# Stepwise changes to a nanobody against toxin RelG

Target, toxin RelG: MIDIEWTEEALEDLNNLDKTVGKRILKKYTWLSLSFENIIPEPLSGEFEGTYKLRVGAWRIIYTFEKETILIRHVGHRRDVYKI

Starting nanobody, numbered sequentially along the chain: EVQLVESGGGLVQPGGSLRLSCAASGFTFSRSWMSWVRQAPGKGLEWIGRILLFDFTLYNPSLKSLVTISRDNSKNTLYLQMNSLRAEDTATYYCARDDPYLGSPGSNIRGLDYWGQGTTVTVSS

This is the structural model for those sequences.
């Protein structure tokens, strides 16, 4: 199990989701903590080193990984994720 | 000032049920992550579970079938429902505020920044 932290921006993204989407994001968050060692991280477009995306239907969790800690930086719809 | 006050503890017979309450004040309760933790006499702290946004709950796997965490944001109150109680469930039960900037989805209590004083549950014939 790996530690996952949230930036203030990511928590505000989560707070602004409707309940159904928010629950799916939170379910994937718990899955990520349990499963990270067994997944192949998907890099974010534009070649930002150490920045990855996790897909939740039409939504994305954007995270970085340093010092054995995942930092969730944004949660957004796929159509909006490239504007960050 | 942040305050957390647990209540509802007492003596209960084995097989019984009990609902504990935690009255919260001094912070935005509806946006906060909250945990329940217990400590049996002479034992360490045992994390029971936490409630996140959207009332999404996570439980200690060993207690998952025995407990339910809920809250009422209109009353700033967190609840712990316990069923099929056994003598080994005798403990002091604490509610605590969970800091998501330091938190983990698992049994880690590292991010619990404010604690109540606890309420004692005794399961005995």
């Amino acid at each position: 199990m790996i530690d996952i932290e949230w930036t203030e921006e990511a928590l505000e993204d989560l707070n602004n989701l409707d309940k159904t989407v928010g629950k799916r994001i939170l379910k994937k968050y718990t899955w990520l903590s349990l499963s990270f060692e067994n997944i192949i991280p998907e890099p974010l477009s534009g070649e930002f080193e150490g920045t990855y995306k996790l897909r939740v239907g039409a939504w994305r969790i954007i995270y970085t990984f340093e010092k054995e800690t995942i930092l969730i930086r944004h949660v957004g719809h796929r159509r909006d994720v490239y504007k960050i | 000032e942040v305050q957390l006050v647990e209540s509802g503890g007492g003596l209960v017979q084995p097989g019984g049920s009990l609902r504990l309450s935690c009255a919260a004040s001094g912070f935005t309760f509806s946006r906060s992550w909250m945990s329940w933790v217990r400590q049996a006499p002479g034992k360490g702290l045992e994390w029971i579970g936490r409630i996140l946004l959207f009332d999404f709950t996570l439980y200690n796997p060993s207690l998952k079938s025995l407990v339910t965490i809920s809250r009422d944001n209109s009353k700033n109150t967190l609840y712990l429902q316990m069923n099929s109680l056994r003598a080994e469930d005798t403990a002091t039960y604490y509610c605590a505020r969970d800091d998501p900037y330091l938190g983990s989805p698992g049994s880690n209590i590292r991010g619990l920044d404010y604690w109540g004083q606890g309420t004692t549950v005794t399961v005995s014939s």

All structures here are computed, and every effect on binding is a prediction rather than a measurement.

## Step 1: L53F/P105G

Binder Leu53 in CDR2 rests against target Leu14 and Asn15, while Pro105 in CDR3 meets target Tyr29, Thr30 and Ser33. L53F/P105G likely disfavors complex formation by a wide margin, so the starting design remains the running best. No reliable pose emerges. The larger ring may crowd the target, or glycine may loosen CDR3.

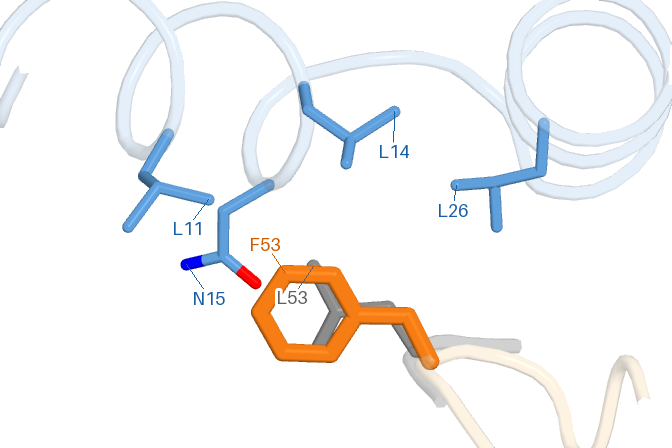
L53F near target Leu11, Leu14, Asn15 and Leu26, with the old side chain gray, the new one orange and target residues blue. Throughout, dashed lines are the polar contacts of just the one model drawn; the discussion ignores those that don't recur across predictions.

## Step 2: L52G/F56Y

In CDR2, Leu52 and Phe56 both touch target Leu26, and Phe56 also reaches target Lys27. When L52G/F56Y is modeled, the complex is strongly destabilized, and the pair is dropped. The binder cannot be placed with confidence. Glycine may leave a hydrophobic gap, though this step does not separate the two changes.

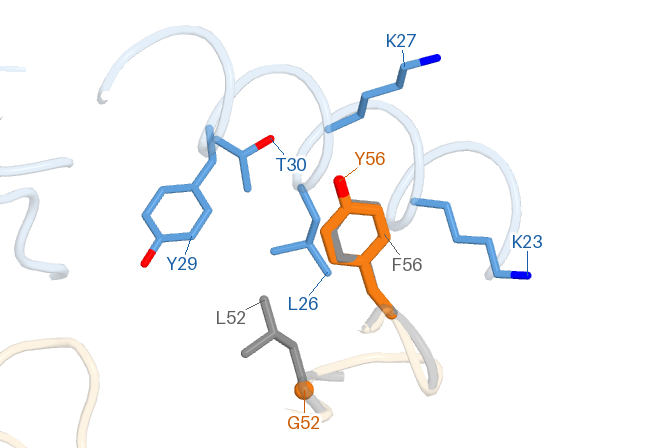
L52G/F56Y laid onto the earlier pose, beside target Lys23, Leu26, Lys27 and Tyr29.

## Step 3: F54E

Phe54 in CDR2 lies among target Leu14, Lys19, Gly22, Lys23 and Leu26. For the F54E variant, we'd expect binding far weaker than the running best's, and it is set aside. No convincing pose forms. The nearby lysines apparently cannot compensate for putting a carboxylate where a ring covered nonpolar surface.

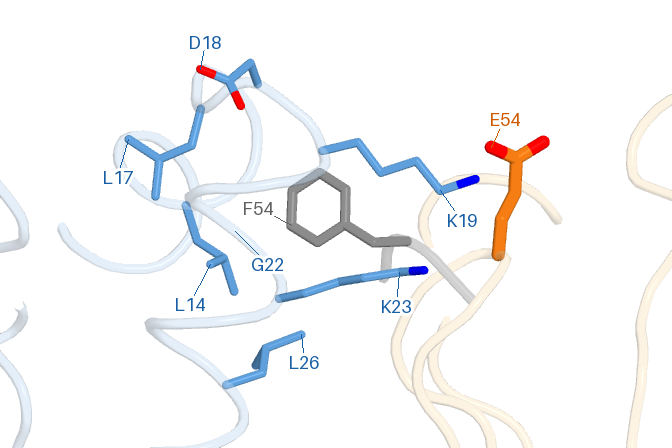
F54E laid onto the earlier pose, among target Leu14, Lys19, Gly22, Lys23 and Leu26.

## Step 4: F54T/F56K

This pair replaces both CDR2 phenylalanines, which cover the helical surface around target Leu26. What F54T/F56K produces is weaker predicted binding, so the running best stands. The binder takes a different pose, with Thr54 against target Glu49 and Lys56 forming a salt bridge to it. The rings therefore seem to help specify the original site.

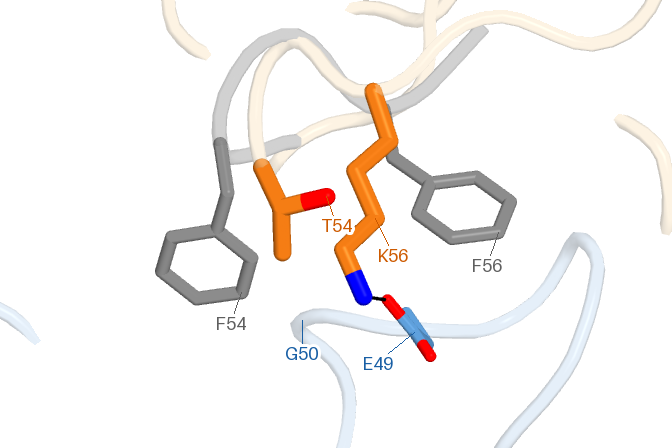
F54T/F56K near target Glu49 and Gly50, with the old binder laid onto the new pose.

## Step 5: Y101R/G103K

In CDR3, Tyr101 contacts target Thr7, Glu8 and Leu11, and Gly103 grazes target Ile4. With Y101R/G103K adopted, the target is predicted to be held more tightly, making this the running best.

Arg101 keeps contact with target Glu8 and Leu11, and Lys103 lies against target Glu5 with a backbone hydrogen bond. Binder Pro100 now meets target Trp6, and their backbones hydrogen-bond. Positive charge plausibly suits this acidic stretch and settles the loop along the target strand, although neither change can be credited alone.

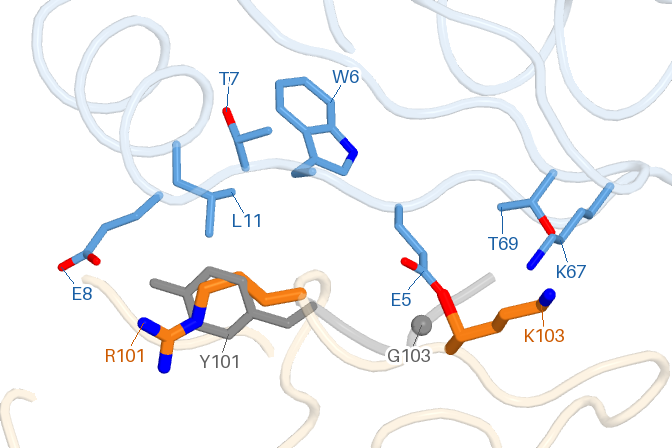
Y101R/G103K beside target Glu5, Trp6, Glu8 and Leu11.

## Step 6: R31M/R101Q

Arg31 in CDR1 forms a salt bridge with target Glu12 and touches target Asn15; binder Arg101 meets target Glu8 and Leu11. If R31M/R101Q is made, the binder is expected to bind far worse, so both arginines stay. Met31 retains only target Asn15, and Gln101 only target Leu11. Losing both glutamate contacts may explain the drop, but the two need not matter equally.

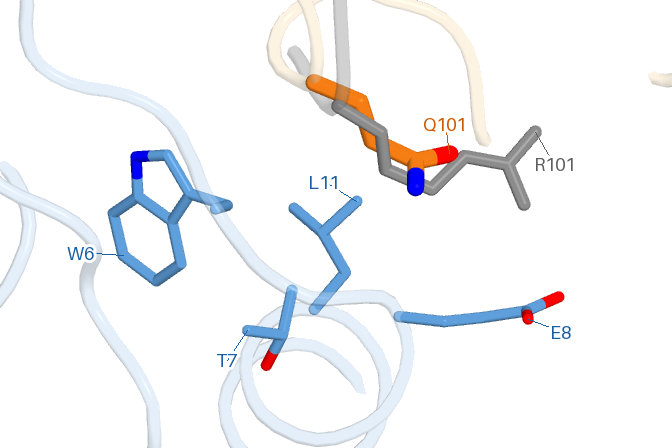
R101Q beside target Trp6, Thr7, Glu8 and Leu11.

## Step 7: F56Y

Binder Phe56, against target Leu26 and Lys27, gains a hydroxyl. F56Y likely leaves complex formation about unaffected and is not carried forward. Tyr56 keeps both contacts and adds target Lys23, so the preserved ring seems to do the same job. This points toward L52G as the main liability in step 2.

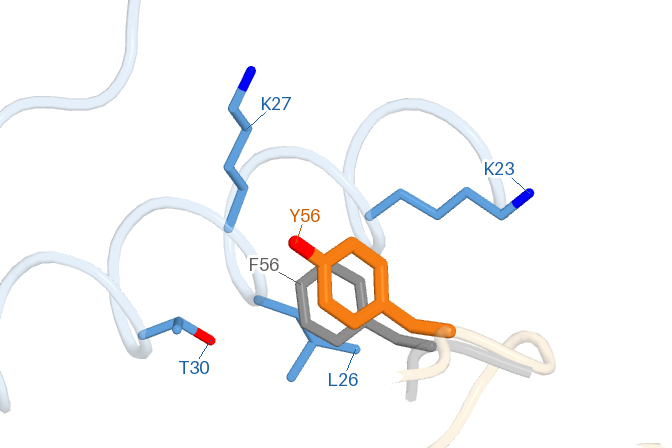
F56Y beside target Lys23, Leu26, Lys27 and Thr30.

## Step 8: R101Y/L102Y

In CDR3, Arg101 touches target Glu8 and Leu11, while Leu102 only brushes target Glu5. Modeling R101Y/L102Y destabilizes the complex, and the running best is retained. Tyr101 contacts just target Glu8, and Tyr102 rests on target Glu5. Binder Pro100 loses its contact and hydrogen bond with target Trp6, suggesting that the added bulk or lost charge unsettles the loop.

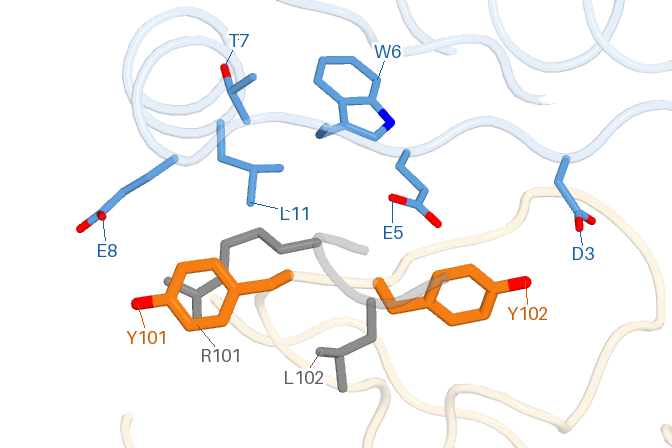
R101Y/L102Y near target Glu5, Trp6, Glu8 and Leu11.

## Step 9: W33D

Trp33 in CDR1 sits against target Trp6, Leu26 and Tyr29. We'd expect the W33D variant to bind much more weakly than the running best, so tryptophan stays. No dependable pose is found. A short, charged aspartate is probably unable to replace a broad ring on this hydrophobic patch.

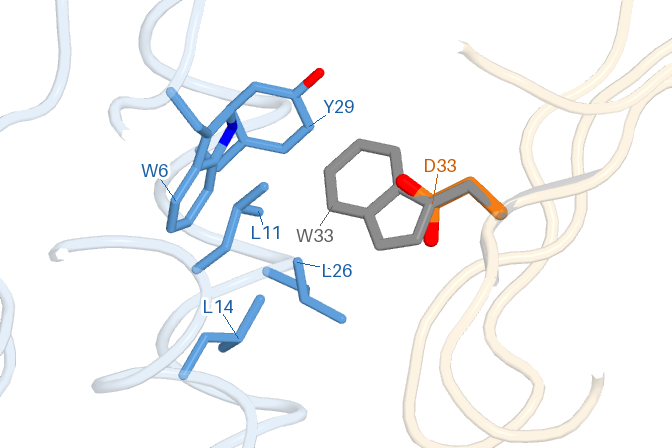
W33D laid onto the earlier pose, near target Trp6, Leu26 and Tyr29.

## Step 10: R110V

Arg110 in CDR3 makes a salt bridge with target Asp3. R110V produces essentially unaltered predicted binding and is not kept. Val110 has no lasting contact with the target. The bridge thus seems to add little, as is common when water competes for both charges.

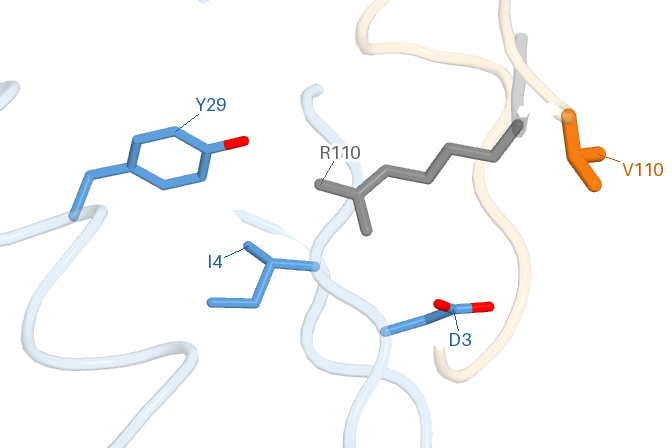
R110V near target Asp3, Ile4 and Tyr29.

## Step 11: R31Y/F56L

Binder Arg31 engages target Glu12 and Asn15, and binder Phe56 covers target Leu26 and Lys27. Should R31Y/F56L be adopted, the predicted hold on the target is weaker, so the pair is left behind.

Tyr31 finds no steady partner, while Leu56 touches target Lys23, Leu26 and Lys27. Binder Leu53 and Phe54 both leave target Leu14, and binder Trp47 and Leu58 pick up target Met1. The cost may come from this shift in CDR2 packing.

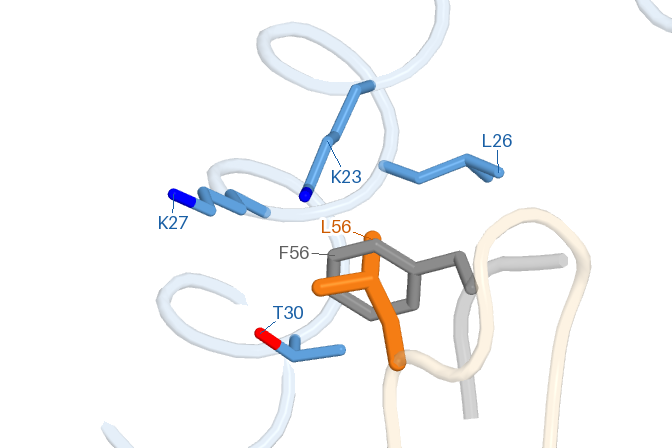
F56L beside target Lys23, Leu26, Lys27 and Thr30.

## Step 12: F54L/F56L

Leucines replace binder Phe54, which spans target Leu14 and Leu26, and Phe56, beside target Leu26 and Lys27. With F54L/F56L made, the binder is predicted to bind far worse, and both rings stay.

Leu54 retains only target Lys23, whereas Leu56 keeps its neighbors. Binder Leu53 loses target Leu14 and Asn15, and the salt bridge from binder Arg31 breaks. Hydrophobicity alone seems insufficient, with ring size and shape probably mattering most at position 54.

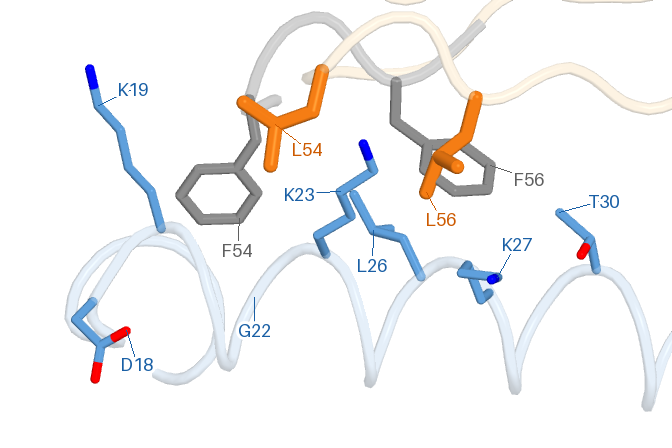
F54L/F56L near target Lys19, Gly22, Lys23, Leu26 and Lys27.

## Step 13: N108G

Asn108 in CDR3 makes no persistent target contact. N108G likely favors complex formation and joins the running best. Gly108 has no steady contact either, so contacts do not explain the gain. Glycine may permit a backbone turn that suits the bound loop.

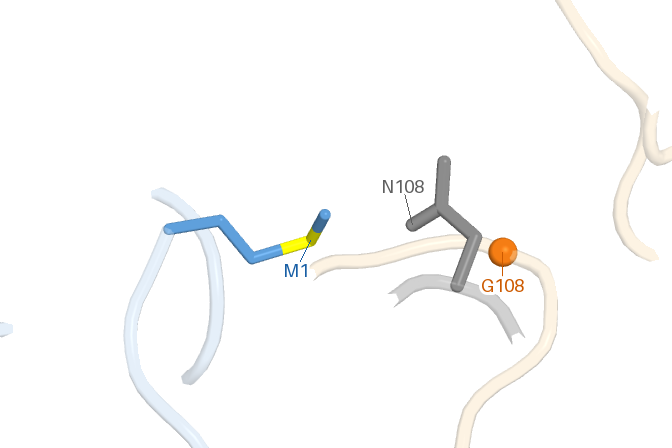
N108G with target Met1.

## Step 14: D98A

Asp98, also in CDR3, lacks a steady partner on the target. When D98A is modeled, the complex is stabilized, and the change is carried forward. Ala98 gains no partner, but binder Phe56 now reaches target Thr30. The benefit is presumably indirect, perhaps from removing a negative charge from a loop that faces acidic residues.

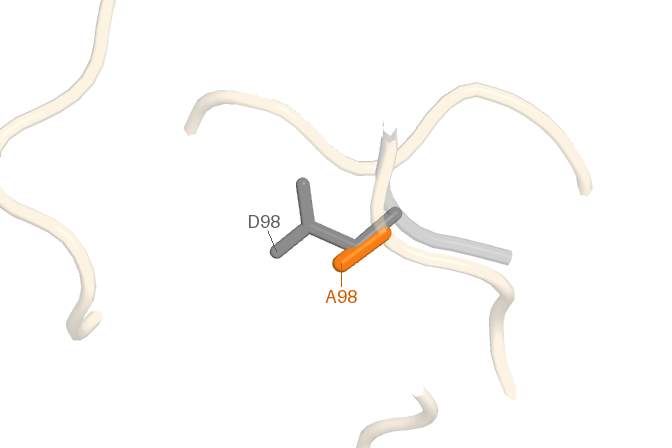
D98A, with no target residue close enough to draw.

## Step 15: R31N

Binder Arg31 still pairs with target Glu12 and touches target Asn15. For R31N, we'd expect binding on par with the running best's, and arginine is retained. Asn31 merely skims target Asn15, so the salt bridge appears dispensable here. That casts suspicion on the accompanying changes in steps 6 and 11, although those steps used an earlier design and other residues at position 31.

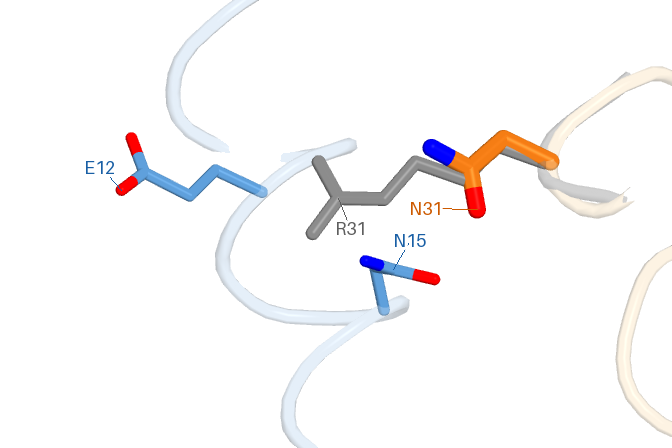
R31N beside target Glu12 and Asn15.

## Step 16: F54Q

Binder Phe54 now nestles among target Leu14, Leu17, Lys19, Gly22, Lys23 and Leu26. What F54Q produces is much weaker computed binding, and it is discarded. The variant has no trustworthy pose. Since neutral glutamine fares as glutamate did, the lost ring is a likelier cause than charge alone.

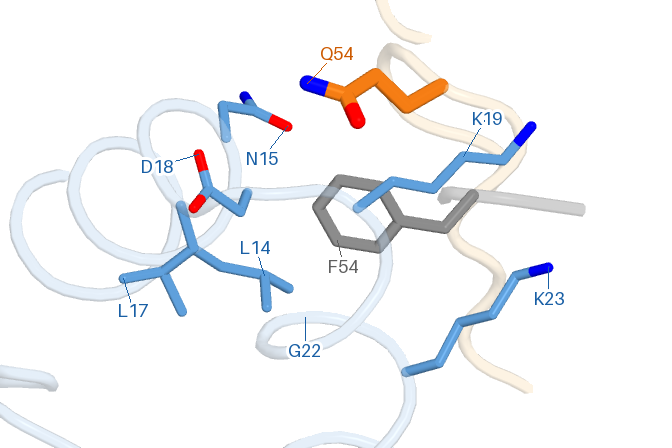
F54Q near target Leu14, Leu17, Lys19, Gly22 and Lys23.

## Step 17: S107T

Ser107 in CDR3 makes glancing contact with target Met1. Should S107T be adopted, the target is expected to be held about equally tightly, so serine stays. Thr107 is just as peripheral. Binder Phe56 loses target Thr30 and binder Arg101 loses target Glu8, suggesting that neither contact is decisive.

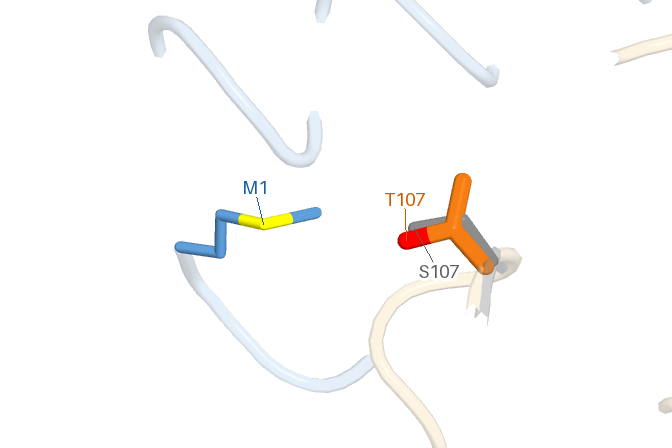
S107T beside target Met1.

## Step 18: L53F/L58A

In CDR2, Leu53 touches target Leu14 and Asn15, and Leu58 touches target Thr30. If L53F/L58A is made, predicted binding is far worse, and both leucines remain.

Phe53 keeps the same partners, but Ala58 has none. Binder Arg31 loses target Glu12 and Asn15, and binder Phe56 loses target Lys23. Extra bulk at 53, lost packing at 58, or both could be responsible.

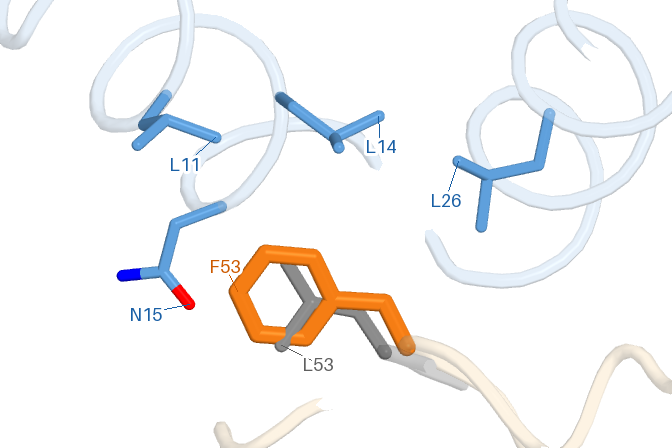
L53F beside target Leu11, Leu14, Asn15 and Leu26.

## Step 19: L58S/P105Y

Binder Leu58 meets target Thr30, while Pro105 touches target Met1 and makes a backbone hydrogen bond to target Ser33. L58S/P105Y likely disfavors complex formation strongly and is not kept.

Ser58 loses contact, and Tyr105 lies against target Thr30, Ser33 and Leu34 without the hydrogen bond. Binder Leu52, Phe56 and Pro100 lose their packing against target Tyr29, Thr30 and Trp6, respectively. Tyrosine may wedge the surfaces apart, or serine may remove needed support.

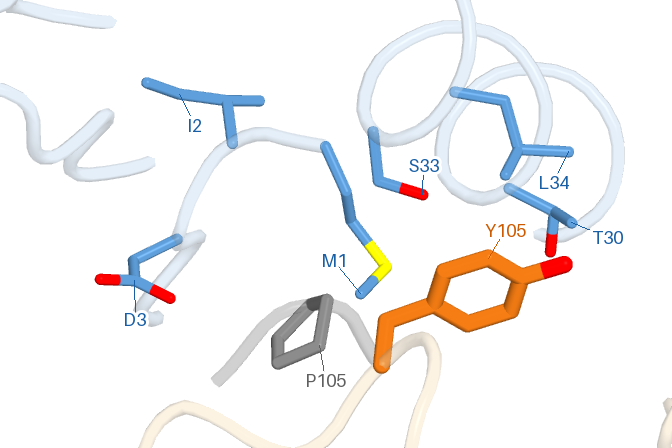
P105Y near target Met1, Thr30, Ser33 and Leu34.

## The resulting design

The overall best carries D98A/Y101R/G103K/N108G and is predicted to bind far better than the start, with a confidently modeled interface.

Its sequence: EVQLVESGGGLVQPGGSLRLSCAASGFTFSRSWMSWVRQAPGKGLEWIGRILLFDFTLYNPSLKSLVTISRDNSKNTLYLQMNSLRAEDTATYYCARADPRLKSPGSGIRGLDYWGQGTTVTVSS

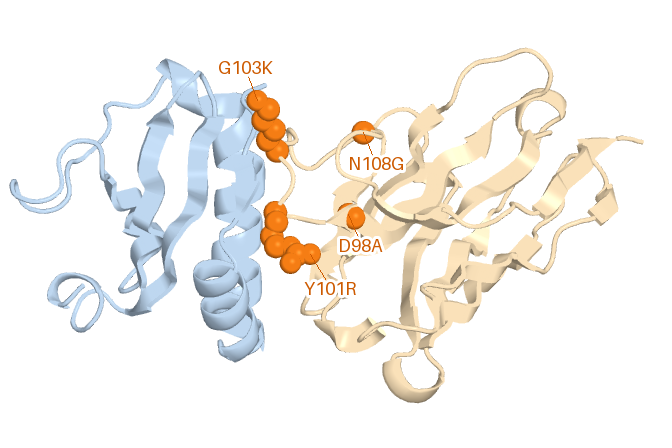
The final complex, with the target pale blue, the binder pale orange and side chains that differ from the start as orange spheres.

## What RelG wants from a binder

The predictions favor an aromatic core against the target surface around Leu26. Single changes make the clearest case for binder Trp33 and Phe54, while position 56 accepts phenylalanine or tyrosine. Binder Leu52, Leu53, Leu58 and Pro105 also appear worth keeping, though that evidence comes only from paired changes.

In CDR3, the predictions favor Arg101 and Lys103 together near target Glu8 and Glu5, with binder Pro100 and Ser104 hydrogen-bonding, backbone to backbone, to target Trp6 and Ile4. Small, uncharged Ala98 and Gly108 in the binder help without steady target contact. The salt bridges from binder Arg31 and Arg110 each seem optional.

The predictions argue against polar or acidic replacements for the rings at binder positions 33 and 54, against shrinking the hydrophobic side chains of CDR2, and against CDR3 changes that pull the loop away from target Trp6.